The target is a bacterial protein of the NifU family, whose members help build iron-sulfur clusters. The sequence here may be one domain of it.

Target sequence: MEPEISVDTLPTPNPDALMFKVGEPFVARGTFEFTSPESAADSALPRRLFSLAGVRQVLVTSRFVTVNKVSETSWPELVPSIKALIREHLASGEPAVSLVESVESLDTSSPLAAQISRLIDEEIRPAVAQDGGDVQFVGLTPESVVQIRLIGSCSSCPSSTATLAFGIERMITEEFPDVSGVIQV

The binding site is mostly helical. It mixes greasy residues (L119, I124, A127, L164, F166, M171) with acidic ones (E122, E123, D131, E174, E175), one basic residue, R170, and a small polar stretch around C154, C157, S159, S160 and T163.

The binder is a 67-residue minibinder: two helices joined by a short loop.

Starting binder: QDIREIIRLFREFINMVREVIEYAIRNGVDLSPGSHEARRFFTLLRIIFRFHRRRLRRLLRRIRRRQ

Helix 1 meets the target around F166, R170 and S159. Helix 2 lays leucine, isoleucine and phenylalanine over the greasy surface and points arginines at the acidic residues. Nobody has measured binding here; structures and outcomes alike come from a structure prediction model. Each mutant is compared with the baseline, the best design so far.

### Mutant 1: E12K, R39P, F41L, F51L

Problem: In helix 1, E12 sits against the target's E174, a like charge. In helix 2, R39 lies near the target's D131 with little contact, F41 covers T163, and F51 covers L119, M171 and E175. Any predicted binding benefit from these four edits?

Solution: None. They're a predicted liability, and a large one, so the baseline stays. K12 makes only slight contact with E174, P39 is no closer to D131, L41 nearly loses T163, and L51 keeps only M171. Leucine is smaller than phenylalanine and has no ring, which may explain the thinner contact at 51, but four edits share the blame.

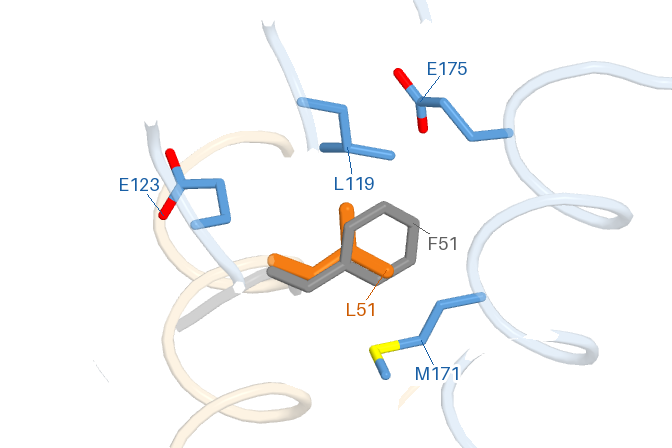
F51L beside the target's L119, E123, M171 and E175, with the old side chain gray, the new one orange and the target's residues blue. In every panel, a dashed line is a polar contact in that particular model; a bond that most other predictions lack is treated as absent in the text.

### Mutant 2: M16I, G28P

Problem: M16, in helix 1, touches the target's R170, M171 and E174. G28, in the loop, grazes the target's N14. Is this binder predicted to be a worse binder after M16I and G28P than the baseline is?

Solution: Yes, it is predicted to bind worse, and the baseline stays. I16 keeps only E174, perhaps because isoleucine is shorter than methionine. P28 gains the target's T12 and P13 and a backbone hydrogen bond to S159, while N27 loses its own. With contacts both won and lost, the result is not fully explained.

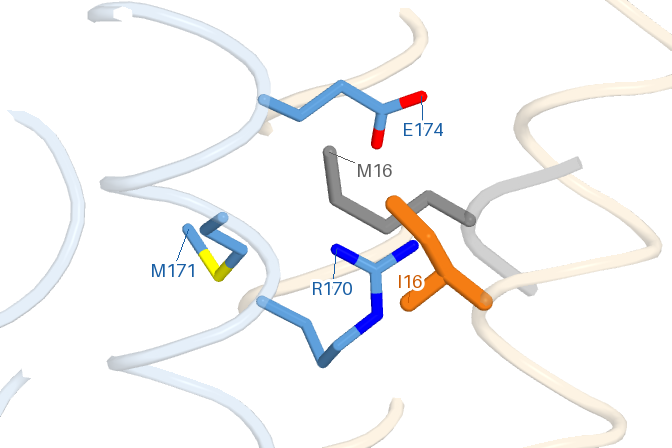
M16I beside the target's R170, M171 and E174.

### Mutant 3: H36F, T43N

Problem: Both residues are in helix 2. H36 has slight contact with the target's C157. T43 rests on A127 and D131 and hydrogen-bonds to D131. Are H36F and T43N harmful or helpful?

Solution: Helpful, apparently, by the model's prediction; this mutant becomes the baseline. F36 now covers C154 and C157. N43 keeps its bond to D131 and adds one from its side chain to the backbone of A127. Asparagine's amide has two polar groups to bond with, which may suit this spot. The edits came together, so neither earns the credit alone.

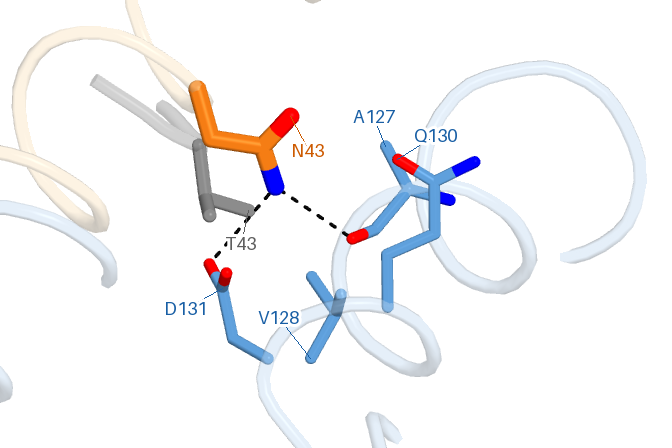
T43N beside the target's A127, V128, Q130 and D131.

### Mutant 4: V20R, L44K

Problem: V20, in helix 1, rests on the target's F166. L44, in helix 2, rests on T163, L164 and G167. True or false: V20R and L44K would cost the binder some of its predicted binding to the target?

Solution: True, binding is lost in the prediction, by a large margin. The baseline stays. The model finds no placement it trusts, so new contacts can't be read. A likely reason is that both edits put a charge where a greasy side chain met a largely greasy surface.

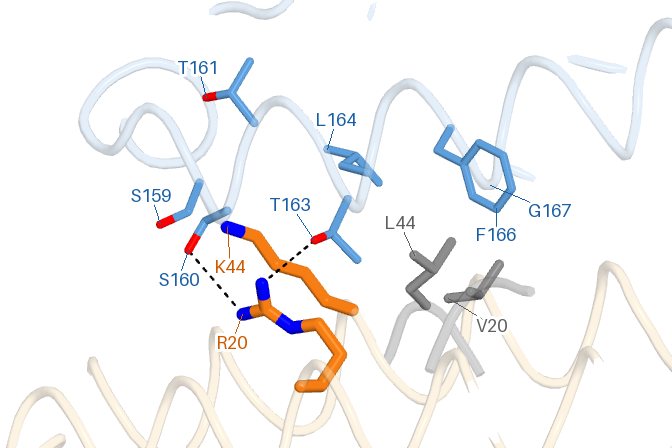
V20R and L44K beside the target's S159, S160, T161, T163, L164, F166 and G167.

### Mutant 5: E19P, R54A, R55M

Problem: E19, in helix 1, touches the target's F166 and forms a salt bridge with R170. In helix 2, R54 forms salt bridges with E122 and E123, and R55 with E174 and E175. R55's side chain also bonds to the backbone of E174. Judge this variant: does predicted binding to the target drop?

Solution: Yes, it drops, and far. The baseline stays. Again the model offers no trustworthy placement. All three edits delete a charge that had an opposite partner on the target, a plausible cause, though the edits can't be separated.

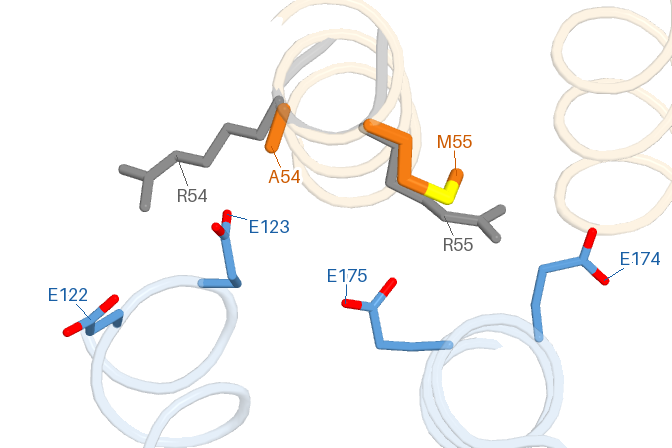
R54A and R55M beside the target's E122, E123, E174 and E175, with the variant laid onto the earlier design's pose.

### Mutant 6: A24Q, N27S, R39H

Problem: In helix 1, A24 lies lightly against the target's T163, and N27 makes a backbone hydrogen bond to S159. In helix 2, R39 now forms a salt bridge with D131. Could you give your best estimate of whether the three edits strengthen, weaken or preserve predicted binding?

Solution: They weaken it, by this estimate, and greatly. The baseline stays. Q24 gains a hydrogen bond to T163, but S27 loses the one to S159 and E37 loses contact with S160. H39 still hydrogen-bonds to D131; histidine is usually mostly uncharged at neutral pH, so its pull on an acid is probably weaker than arginine's.

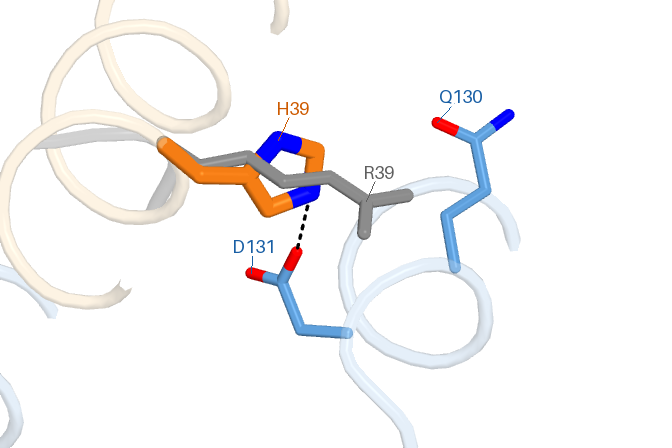
R39H beside the target's Q130 and D131.

### Mutant 7: F13Y, N27Q, R40M

Problem: F13, in helix 1, has no lasting contact with the target. N27 makes its backbone bond to the target's S159. R40, in helix 2, touches D131 and S160 and hydrogen-bonds to S160 and T161. Any predicted binding benefit from F13Y, N27Q and R40M?

Solution: Yes, a predicted benefit, and this mutant becomes the baseline. Y13 still touches nothing. Q27 keeps the backbone bond and now also rests on S159, perhaps because its side chain is longer. M40 gives up its hydrogen bonds and covers C154 and S160. Nearby, E37 gains a hydrogen bond to S160, while F36 loses C154.

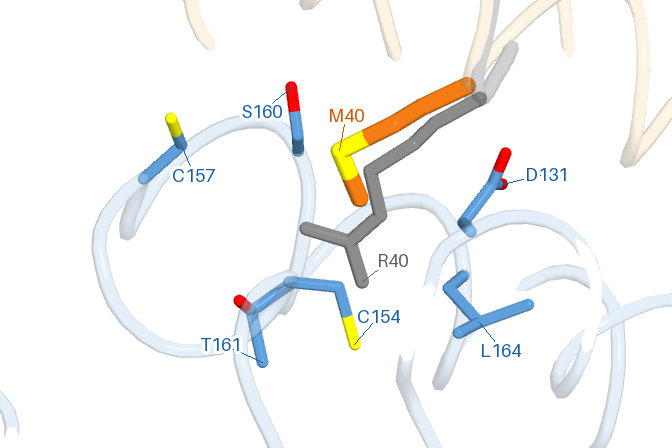
R40M beside the target's D131, C154, C157, S160, T161 and L164.

### Mutant 8: E12W, N43H, L44T, F51I

Problem: E12 still faces the target's E174. In helix 2, N43 bonds to D131 and the backbone of A127, L44 covers T163, L164 and G167, and F51 covers L119, M171 and E175. Is this mutant predicted to be a worse binder than the baseline is?

Solution: Yes, it is predicted to bind much worse, and the baseline stays. The whole pose shifts. W12 hydrogen-bonds to E174, H43 keeps D131 but loses A127, T44 loses G167, and I51 trades L119 and E175 for I124 and A127. Q27 loses S159 altogether. Threonine is smaller and more polar than leucine, a possible weakness at 44, but the shift blurs any single cause.

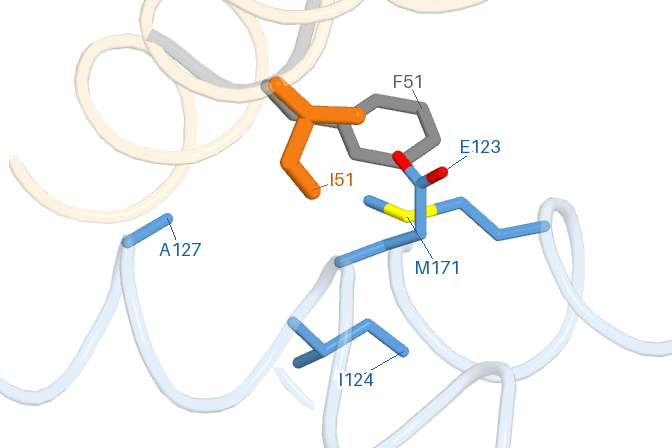
F51I beside the target's E123, I124, A127 and M171, with the old binder laid onto the new pose.

### Mutant 9: Y23H, L44F

Problem: Y23, in helix 1, rests on the target's A162, T163 and F166. L44, in helix 2, rests on T163, L164 and G167. Are Y23H and L44F harmful or helpful?

Solution: Harmful, apparently, in the prediction; the baseline stays. H23 keeps its contacts and adds a hydrogen bond to T163. F44 loses T163 but reaches I168 and M171. Meanwhile M40 loses S160, N43 loses A127 and I48 loses M171. Phenylalanine's bulkier ring may be crowding its neighbors in helix 2.

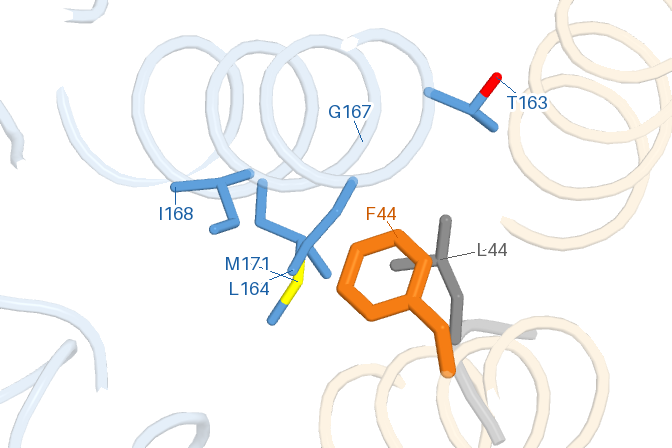
L44F beside the target's T163, L164, G167, I168 and M171.

### Mutant 10: E12Q, V29I, E37R

Problem: E12 faces the target's E174. V29, in the loop, rests on S159. E37, in helix 2, touches C157 and hydrogen-bonds to S160. True or false: these edits would cost the binder some of its predicted binding?

Solution: True, binding is lost in the prediction, and heavily. The baseline stays. Q12 hydrogen-bonds to E174 and I29 adds T163, yet R37 loses the bond to S160 and Q27 loses its backbone bond to S159. Those losses may contribute, but the contacts don't account for so large a fall.

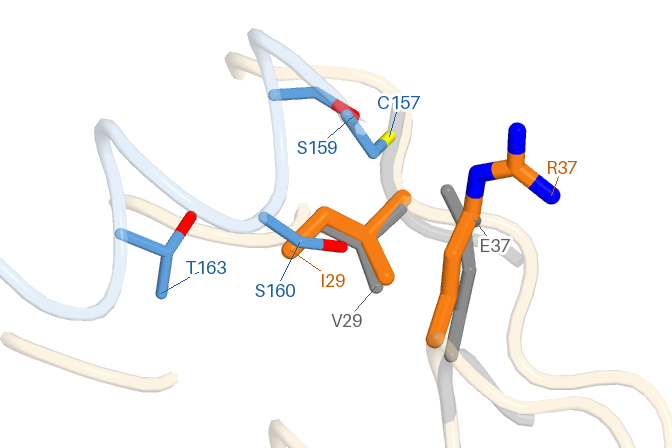
V29I and E37R beside the target's C157, S159, S160 and T163.

### Mutant 11: R11Q, E12A, M16I, R62E

Problem: R11, in helix 1, and R62, in helix 2, touch nothing on the target. E12 faces E174, and M16 touches R170, M171 and E174. Judge this variant: does predicted binding drop?

Solution: No, it climbs in the prediction, and this mutant becomes the baseline. Q11 and E62 still touch nothing. A12 stays against E174 without the like charge, which may ease repulsion there. I16 keeps R170 and E174 but loses M171. R55 regains a side-chain bond to the backbone of E174, though F41 loses T163. No one edit can be credited.

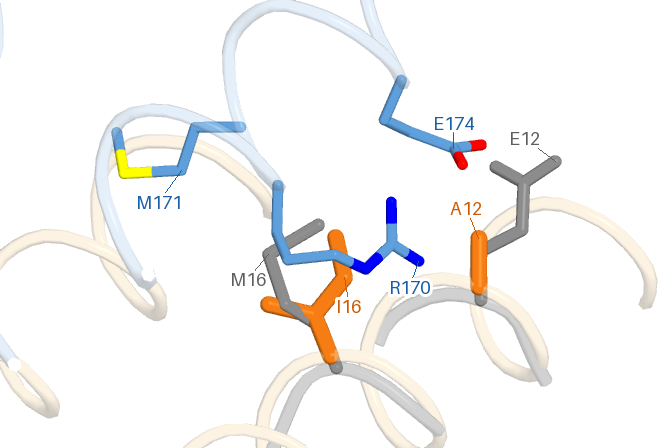
E12A and M16I beside the target's R170, M171 and E174.

### Mutant 12: A12K, Y23M, I47L, R55Q

Problem: In helix 1, A12 touches the target's E174 and Y23 covers A162, T163 and F166. In helix 2, I47 covers A127 and M171, and R55 forms salt bridges with E174 and E175. Could you estimate whether these edits strengthen, weaken or preserve predicted binding?

Solution: They weaken it, by this estimate, and the baseline stays. K12 gains a salt bridge with E174 and L47 adds I124, but M23 loses A162. Q55 keeps just a hydrogen bond to E175; being uncharged, it can't form arginine's salt bridges, a likely part of the loss.

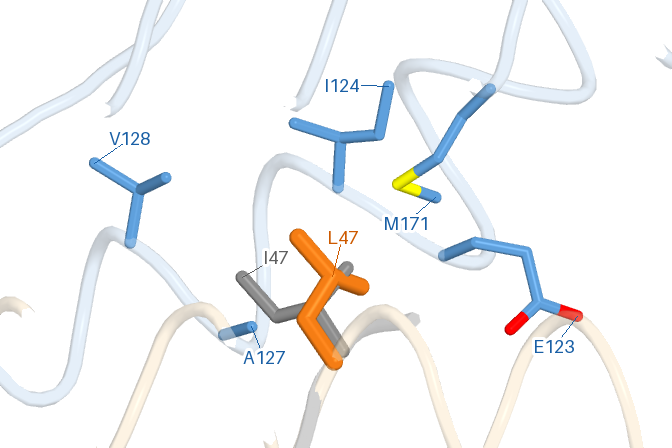
I47L beside the target's E123, I124, A127, V128 and M171.

### Mutant 13: F41L, L44M, F51L

Problem: All three are in helix 2. F41 now only skims the target's T163, L44 covers T163, L164 and G167, and F51 covers L119, M171 and E175. Any predicted binding benefit?

Solution: None. It's a predicted liability, and a large one; the baseline stays. L41 and M44 keep much the same contacts. L51 swaps E175 for E123. Elsewhere A12 loses E174, Q27 loses its bond to S159 and R55 its bond to the backbone of E174. Losing the aromatic ring at 51 may matter, but the contacts leave the size of the fall unexplained.

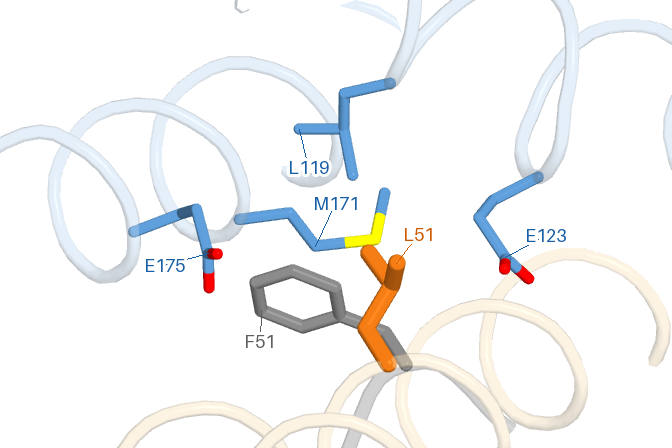
F51L beside the target's L119, E123, M171 and E175.

### Mutant 14: R8K, A12G, V20L, R54L

Problem: In helix 1, R8 touches nothing, A12 touches the target's E174, and V20 rests on F166. In helix 2, R54 forms salt bridges with E122 and E123. Is this mutant predicted to be a worse binder than the baseline is?

Solution: Yes, it is predicted to bind much worse, and the baseline stays. K8 and G12 touch nothing, and L20 only skims T163, F166 and G167. L54 still leans on E123, but has no charge to pair with the two glutamates, a probable cost among four edits.

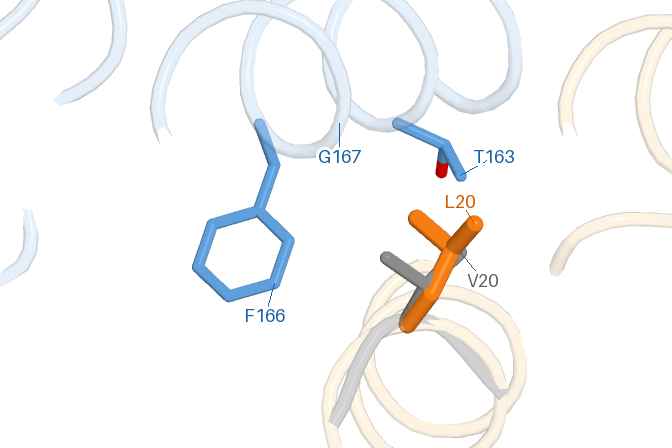
V20L beside the target's T163, F166 and G167, with the old binder laid onto the new pose.

### Mutant 15: E19I, Q27N, R58K

Problem: In helix 1, E19 touches the target's F166 and R170 and forms a salt bridge with R170, while Q27 rests on S159 and makes a backbone bond to it. In helix 2, R58 forms a salt bridge with E175. Are these edits harmful or helpful?

Solution: Harmful, apparently, in the prediction; the baseline stays. I19 keeps both contacts but, having no charge, loses the salt bridge, a likely cost. N27 keeps the backbone bond but not the side-chain contact, and K58 hardly meets E175.

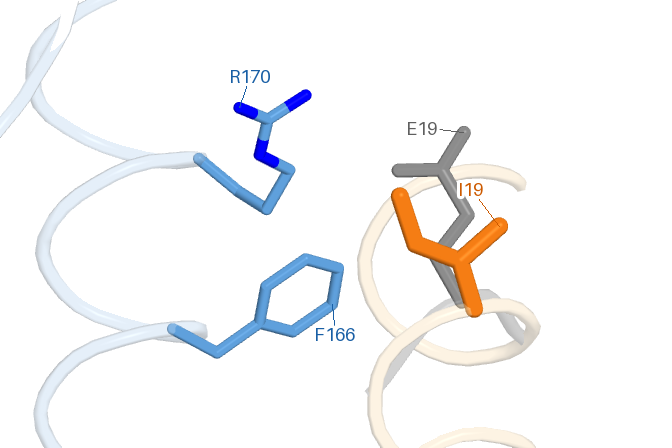
E19I beside the target's F166 and R170.

### The final design

The best design is the baseline set by R11Q, E12A, M16I and R62E, on top of the edits carried forward earlier. It is predicted to bind far better than the start.

Final binder: QDIREIIRLFQAYINIVREVIEYAIRQGVDLSPGSFEARMFFNLLRIIFRFHRRRLRRLLREIRRRQ

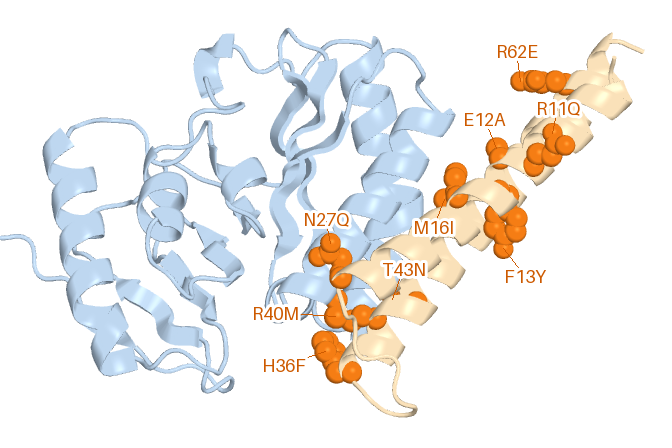
The whole final complex, with the target pale blue, the binder pale orange and the side chains that differ from the start as orange spheres.

### What this target wants

Most edits came in groups, so these lessons are leanings. The predictions favor a greasy core of V20, L44, I47 and F51 against F166, L164, A127 and M171. At 44, lysine, threonine, phenylalanine and methionine all sat in losing mutants; at 51, so did leucine and isoleucine.

Around that core, they favor charges that match the target's: arginine at 54, 55 and 58 for the glutamates, arginine at 39 for D131, and glutamate at 19 for R170. Neutral replacements at 19, 54 and 55 all appeared in losing mutants.

Position 12 seems to suit a small, uncharged alanine beside E174; lysine there lost twice, even when it formed a salt bridge. Asparagine at 43 and glutamine at 27 fit the polar spots near D131 and S159, and Y23 is best left alone. Isoleucine at 16 is unsettled, having appeared in one losing and one winning mutant.

What the predictions advise against is charge in the greasy core, lost arginines opposite the acids, and proline at 19, 28 or 39.